# Side-chain swaps in a nanobody against a Brevundimonas DUF2442 protein

The target is a DUF2442 domain-containing protein from unclassified Brevundimonas.

Target sequence: MTTDVVRIRKLQRLGEYRLKLWFSDGRAGEWDFSDLARRGTPVTRPFEDPAYFDRVFLEFGALTWPNGYDWAPEALLADMKAAGVLKVESAAA

Starting nanobody, numbered sequentially: QVQLQESGGGLVQAGGSLRLSCAASGSFSSINDAGWYRQAPGKQRELVAVINGGITYYADSVKGRFTISRDNAKNTVYLQMDSLRPEDTAVYYCNAWFRGPYDQDYWGQGTQVTVSS

Every structure and outcome here is a computed prediction, and none rests on a binding measurement.

1. Binder Ser29, in CDR1, only grazes the target's Asp79. What does swapping Ser29 to Gln do?

Prediction: The swap is predicted to improve binding, and this mutant becomes the working design. Gln29 rests against Asp79, while binder Arg99 loses its contact with that residue. The longer, neutral side chain probably reaches a target helix that serine could hardly touch.

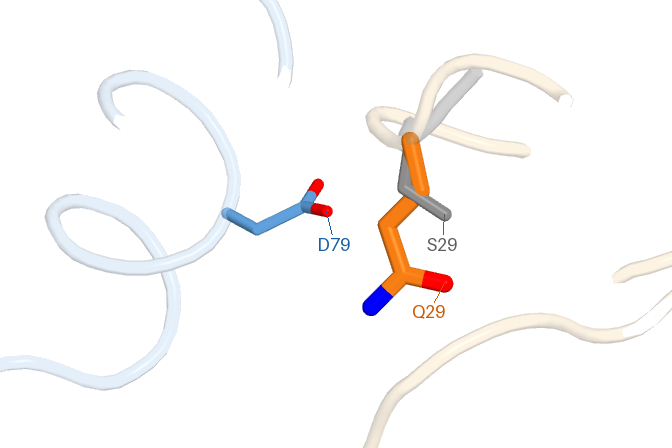
Ser29 to Gln beside target Asp79, with the old side chain gray, the new one orange and target residues blue. Here and below, any dashes link polar atoms that lie close in one sampled model; only those that persist from model to model count as bonds in the text.

2. In the binder's CDR2, Gly53 makes a backbone-to-backbone hydrogen bond with target Asp70, and Gly54 brushes the same residue. What follows from Gly53 to Ser with Gly54 to Arg?

Prediction: This mutant is expected to be a much weaker binder and is set aside. It has no reliable modelled pose. The loop may need glycine's small size and backbone freedom to lie close to Asp70.

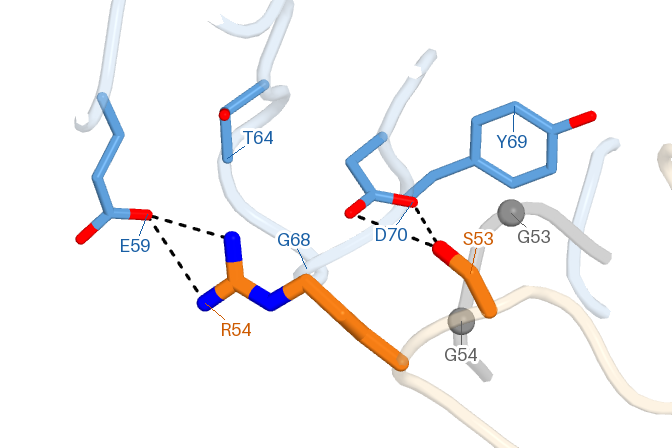
Gly53 to Ser and Gly54 to Arg, with target Glu59, Thr64, Gly68, Tyr69 and Asp70.

3. In CDR3, binder Arg99 lies against target Trp31 and Trp71, near the positive Arg39. Binder Asp103 touches the target's similarly negative Asp35. How does Arg99 to Thr with Asp103 to Val fare?

Prediction: The pair is computed to be favorable and joins the working design. Thr99 contacts target Trp71 and Ala75 and hydrogen-bonds to Asp79, while Val103 still meets Asp35. Binder Gln29 gains Ala75 and Ala78, and binder Asn52 trades its hydrogen bond to Thr41 for one to the Asp70 backbone. Relief of like-charge repulsion is a plausible cause, though neither swap can be credited separately.

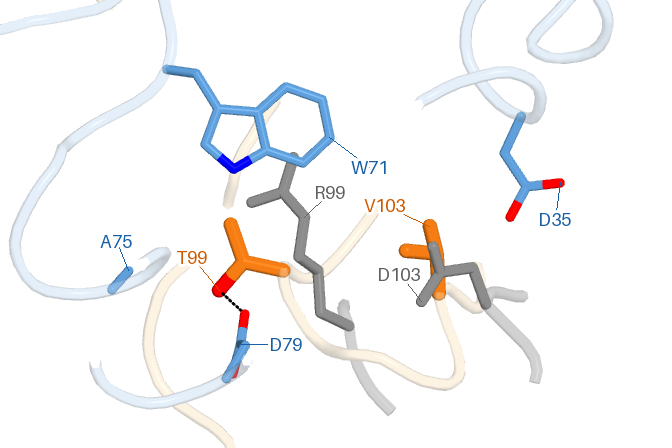
Arg99 to Thr and Asp103 to Val, with the old binder laid onto the new pose, near target Asp35, Trp71, Ala75 and Asp79.

4. Binder Asn52 sits against target Tyr69 and hydrogen-bonds to the Asp70 backbone, while binder Gly54 skims Gly68 and Asp70. What is the effect of Asn52 to Arg with Gly54 to Leu?

Prediction: These swaps are predicted to impair binding severely, so neither is kept. No dependable binding mode emerges. Both add bulk where CDR2 approaches the target backbone, which suggests crowding.

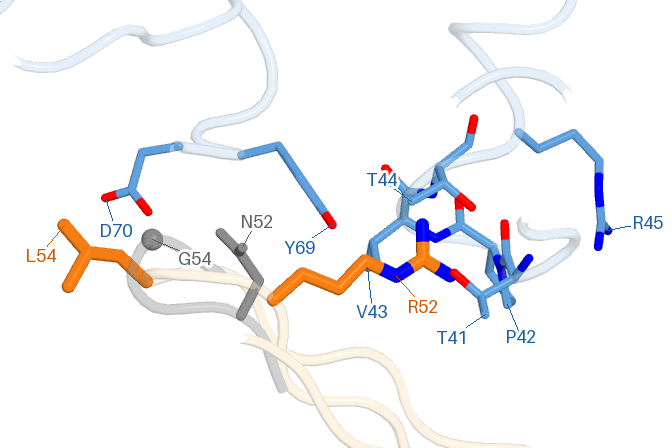
Asn52 to Arg and Gly54 to Leu, laid onto the earlier pose, with target Thr41 through Arg45, Tyr69 and Asp70.

5. Binder Gly53 now only lightly touches target Asp70, and binder Tyr57 leans on target Pro42. What happens with Gly53 to Phe and Tyr57 to Arg?

Prediction: A far weaker binder is expected, and the working design stands. The complex cannot be modelled with confidence. Phenylalanine may not fit at the glycine site, and arginine removes an aromatic ring of the kind that pairs well with proline. Either could be responsible.

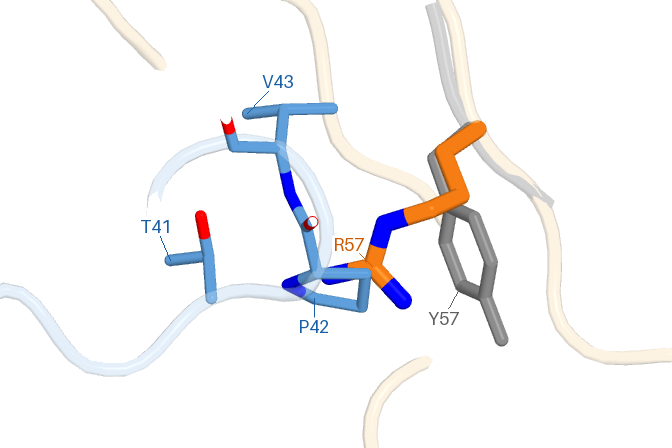
Tyr57 to Arg, laid onto the earlier pose, beside target Thr41, Pro42 and Val43.

6. Binder Gly53 has just that glancing contact with target Asp70. What does Gly53 to Ser do by itself?

Prediction: The swap is computed to be unfavorable and is not retained. Ser53 does hydrogen-bond to Asp70, as does the binder's Gly54 backbone, and binder Ile55 gains Tyr69, but binder Gln29 loses Ala75. The added bonds may not repay the cost of replacing a flexible glycine in this loop.

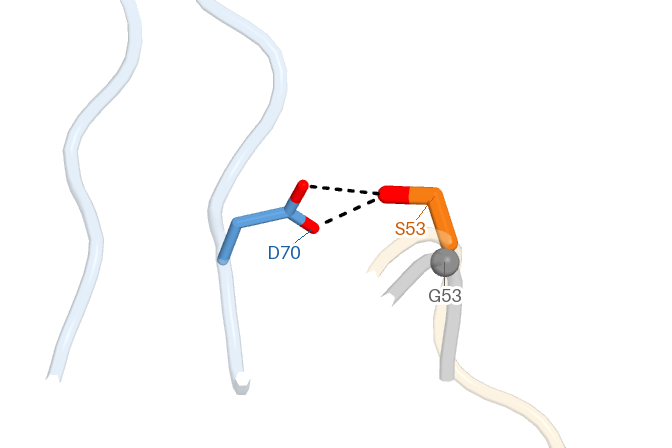
Gly53 to Ser next to target Asp70.

7. Binder Ile55, in CDR2, nestles against the target loop residues Val43, Asn67 and Gly68. How does Ile55 to Leu compare?

Prediction: Binding is predicted to be greatly impaired, and isoleucine stays. Leu55 keeps those neighbors and adds Tyr69. Elsewhere, the binder's Gln29 loses Ala75, its Trp97 loses Leu36, and its Asn95 loses a hydrogen bond to Arg39. The local contacts do not explain so large a drop, but leucine's different branching may alter how the whole nanobody sits.

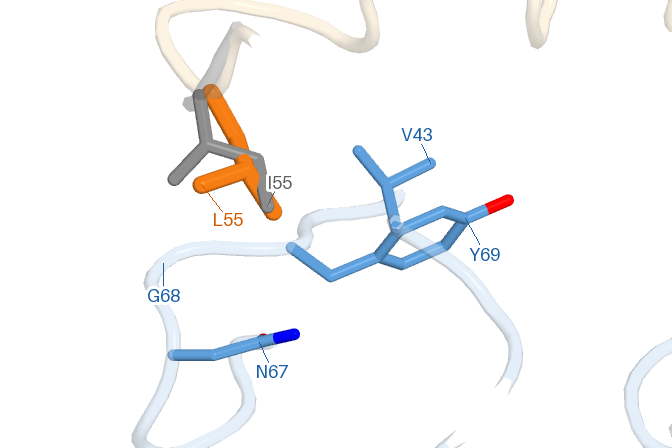
Ile55 to Leu among target Val43, Asn67, Gly68 and Tyr69.

8. The ring of binder Tyr57 lies against target Pro42. What comes of Tyr57 to Glu alone?

Prediction: The mutant is expected to be a much weaker binder and is dropped. Its placement on the target is uncertain. A charged carboxylate is probably a poor substitute for a broad aromatic face against the nonpolar proline ring.

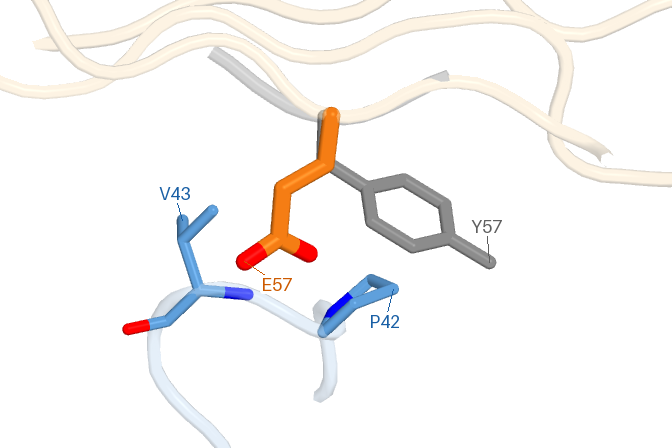
Tyr57 to Glu, laid onto the earlier pose, near target Pro42 and Val43.

9. Binder Asn52 contacts target Tyr69 and bonds to the backbone of Asp70. What is the result of Asn52 to Leu?

Prediction: This change is computed to be strongly unfavorable, so Asn52 remains. No trustworthy pose is found. Leucine is close to asparagine in size but has no side-chain group for hydrogen bonding, suggesting that polarity matters here as well as fit.

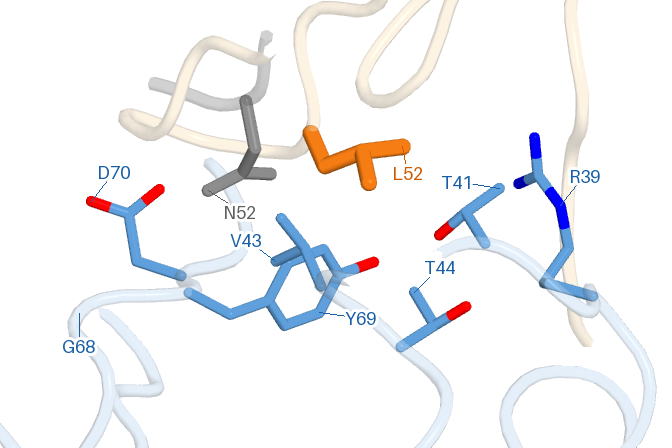
Asn52 to Leu, with target Arg39, Thr41, Val43, Thr44, Gly68, Tyr69 and Asp70.

10. Binder Asp33, in CDR1, forms a salt bridge with target Arg39 and both touches and hydrogen-bonds to target Tyr69. How does Asp33 to Ser affect binding?

Prediction: It is predicted to impair binding sharply and is rejected. The model settles on no convincing complex. Serine is shorter and uncharged, so it cannot form the salt bridge and probably cannot link these two target loops as aspartate does.

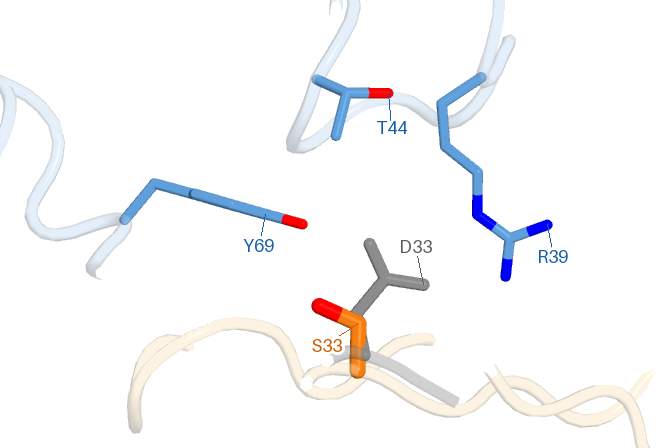
Asp33 to Ser, laid onto the earlier pose, with target Arg39, Thr44 and Tyr69.

11. Binder Asp33 pairs with target Arg39 and Tyr69, while binder Ile55 meets Val43, Asn67 and Gly68. What about Asp33 to Asn with Ile55 to Val?

Prediction: Together they are expected to give a far weaker binder, and the working design is unchanged. The docking is unreliable. Asparagine keeps aspartate's shape without its charge, and valine keeps isoleucine's branching with one carbon fewer. Either loss might matter, and this mutant cannot separate them.

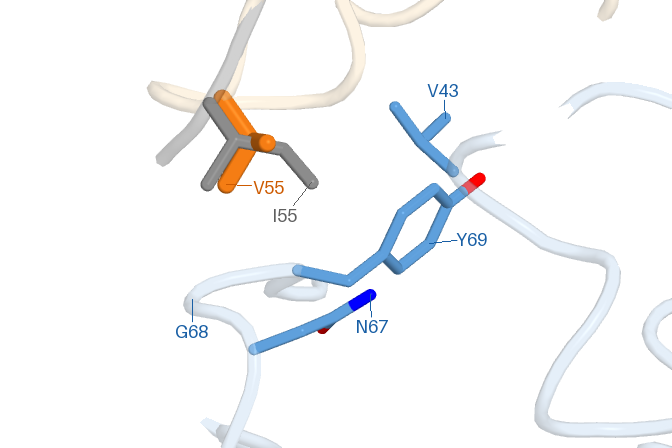
Ile55 to Val, laid onto the earlier pose, with target Val43, Asn67, Gly68 and Tyr69.

12. Binder Asn95, at the base of CDR3, hydrogen-bonds to target Arg39. What does Asn95 to Gln bring about?

Prediction: The swap is computed to be highly unfavorable and is discarded. Gln95 makes no lasting target contact, and the pose shifts. Binder Asn52 gains Val43 and Thr44 but gives up its bond to the Asp70 backbone, while binder Gln29 leaves Ala75 and Trp97 leaves Asp35. The longer side chain may disturb the seating of the whole interface.

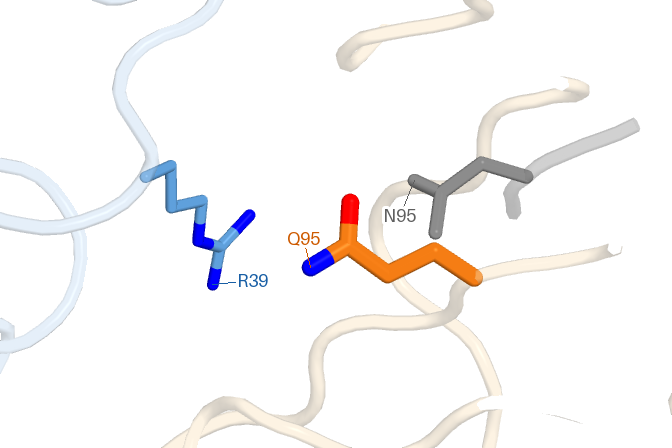
Asn95 to Gln near target Arg39.

13. In CDR3, binder Thr99 contacts target Trp71 and Ala75 and hydrogen-bonds to Asp79, while binder Pro101 just brushes Trp31. How does Thr99 to Tyr with Pro101 to Arg turn out?

Prediction: This mutant is expected to be a stronger binder and becomes the working design. Tyr99 lies against target Trp71, Ala72 and Ala75 and hydrogen-bonds to the Ala72 backbone. Arg101 has no persistent target contact, but binder Tyr102 now reaches Trp31 and Trp71. Binder Asn32 switches its hydrogen bond from Tyr69 to Arg39, Asn95 loses its bond to Arg39, and Gln29 leaves Ala78. Better aromatic coverage of the tryptophans may explain the gain, with either swap potentially contributing, since removing proline could reshape the loop.

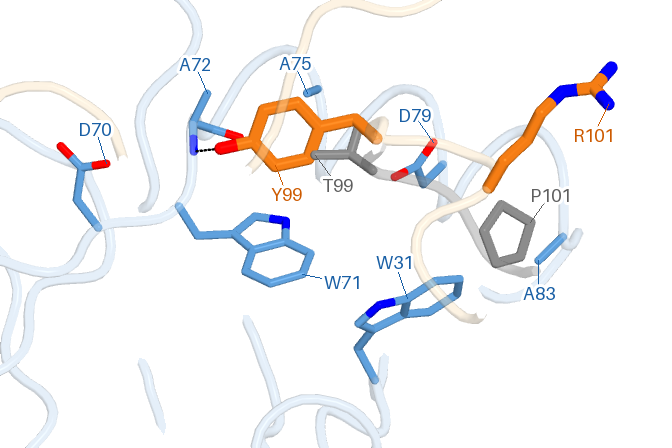
Thr99 to Tyr and Pro101 to Arg, with target Trp31, Asp70, Trp71, Ala72, Ala75, Asp79 and Ala83.

14. Binder Ile55 covers target Val43, Asn67 and Gly68, and binder Tyr57 covers Pro42. What is the outcome of Ile55 to Glu with Tyr57 to Val?

Prediction: The combination is predicted to impair binding greatly and is not carried forward. No credible pose results. Placing a charge beside Val43 while removing the ring from Pro42 likely spoils the nonpolar fit to this target loop.

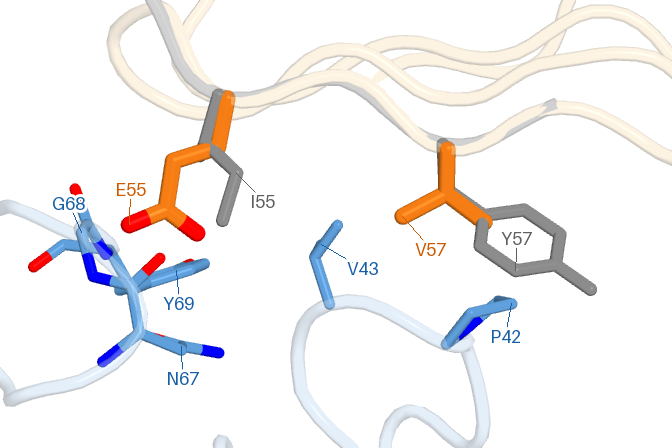
Ile55 to Glu and Tyr57 to Val, laid onto the earlier pose, with target Pro42, Val43, Asn67, Gly68 and Tyr69.

15. Binder Asp33 bonds to target Arg39 and Tyr69, and binder Asn52 touches Tyr69 and bonds to the Asp70 backbone. What results from Asp33 to Leu with Asn52 to Lys?

Prediction: The pair is computed to be very unfavorable, and both original residues stay. The binding geometry is left unresolved. Leucine cannot form the salt bridge, and lysine is probably too long to stand in for asparagine, in line with the earlier mutants at both positions.

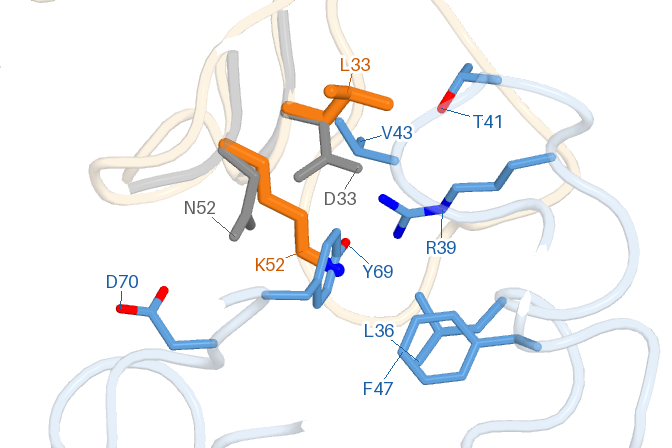
Asp33 to Leu and Asn52 to Lys, laid onto the earlier pose, with target Leu36, Arg39, Thr41, Val43, Phe47, Tyr69 and Asp70.

16. In CDR3, the backbone of binder Gly100 hydrogen-bonds to target Asp79, and binder Tyr102 rests on Trp31, Asp35 and Trp71. What do Gly100 to Asp and Tyr102 to Asp do together?

Prediction: A much weaker binder is expected, so the mutant is set aside. It cannot be placed on the target with any certainty. The swaps bring negative charges toward Asp79 and Asp35 and take a ring away from the tryptophans, so repulsion and lost contact may both contribute.

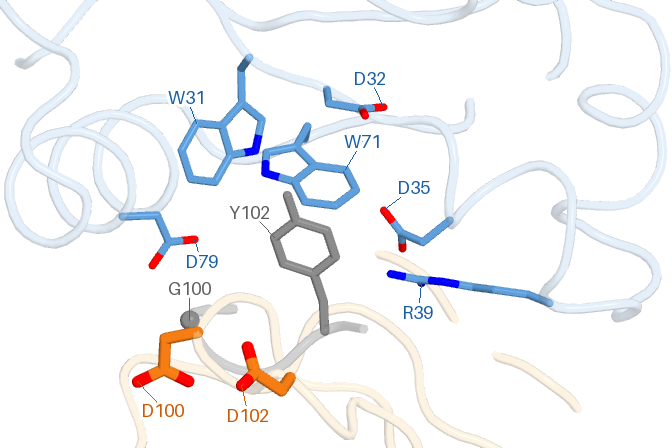
Gly100 to Asp and Tyr102 to Asp, laid onto the earlier pose, with target Trp31, Asp32, Asp35, Arg39, Trp71 and Asp79.

17. Binder Asn32, in CDR1, hydrogen-bonds to target Arg39 and touches Trp71. Binder Val50, in CDR2, sits against Thr41 and Val43. How does Asn32 to Met with Val50 to Tyr fare?

Prediction: These swaps are predicted to impair binding and are not kept. Met32 retains Trp71 without the hydrogen bond, and Tyr50 has the same partners as valine. Binder Asn95 regains its bond to Arg39, but binder Ile55 loses Asn67 and Tyr102 loses Trp31. The missing polar group or the added bulk could be the cause.

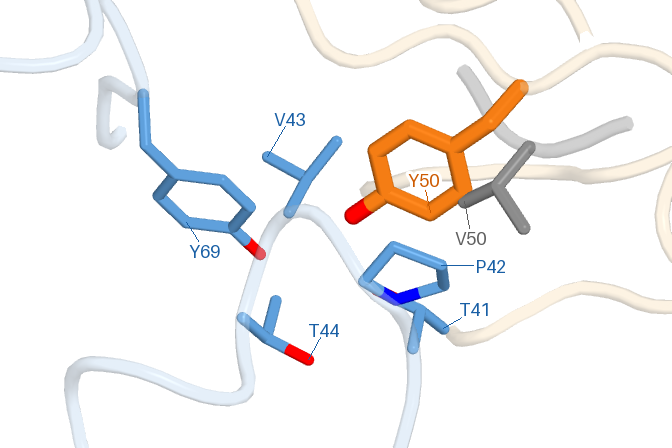
Val50 to Tyr, with target Thr41, Pro42, Val43, Thr44 and Tyr69.

The best design overall is mutant 13, which carries Ser29 to Gln, Arg99 to Tyr, Pro101 to Arg and Asp103 to Val. It is expected to be a far stronger binder than the starting nanobody, and its interface is modelled with confidence.

Final sequence: QVQLQESGGGLVQAGGSLRLSCAASGSFQSINDAGWYRQAPGKQRELVAVINGGITYYADSVKGRFTISRDNAKNTVYLQMDSLRPEDTAVYYCNAWFYGRYVQDYWGQGTQVTVSS

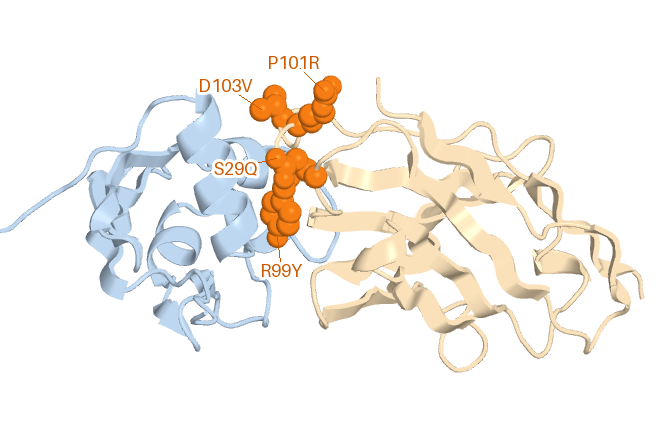
The whole final complex, with the target pale blue, the binder pale orange and the side chains that differ from the start as orange spheres.

Against this target, the predictions favor a short acidic side chain at binder position 33, linking target Arg39 and Tyr69, and a compact amide at 52 for the Asp70 backbone. Binder Asn32 and Trp97 also meet Arg39. The target loop around Pro42 and Val43 suits nonpolar cover from binder Leu47, Val50, Ile55 and an aromatic ring at 57, and even leucine is disfavored at 55. In CDR3, tyrosines at 99 and 102 are favored over the target surface formed by Trp31, Trp71, Ala72 and Ala75, while glutamine at 29 in CDR1 is preferred to serine.

The predictions argue against replacing binder Gly53, adding bulk at 54 or lengthening Asn95. They also discourage acidic side chains facing target Asp35 and Asp79, and charges beside Pro42 and Val43. For positions changed only in pairs, including 32, 50, 54 and 99 through 103, the individual preferences remain inferences.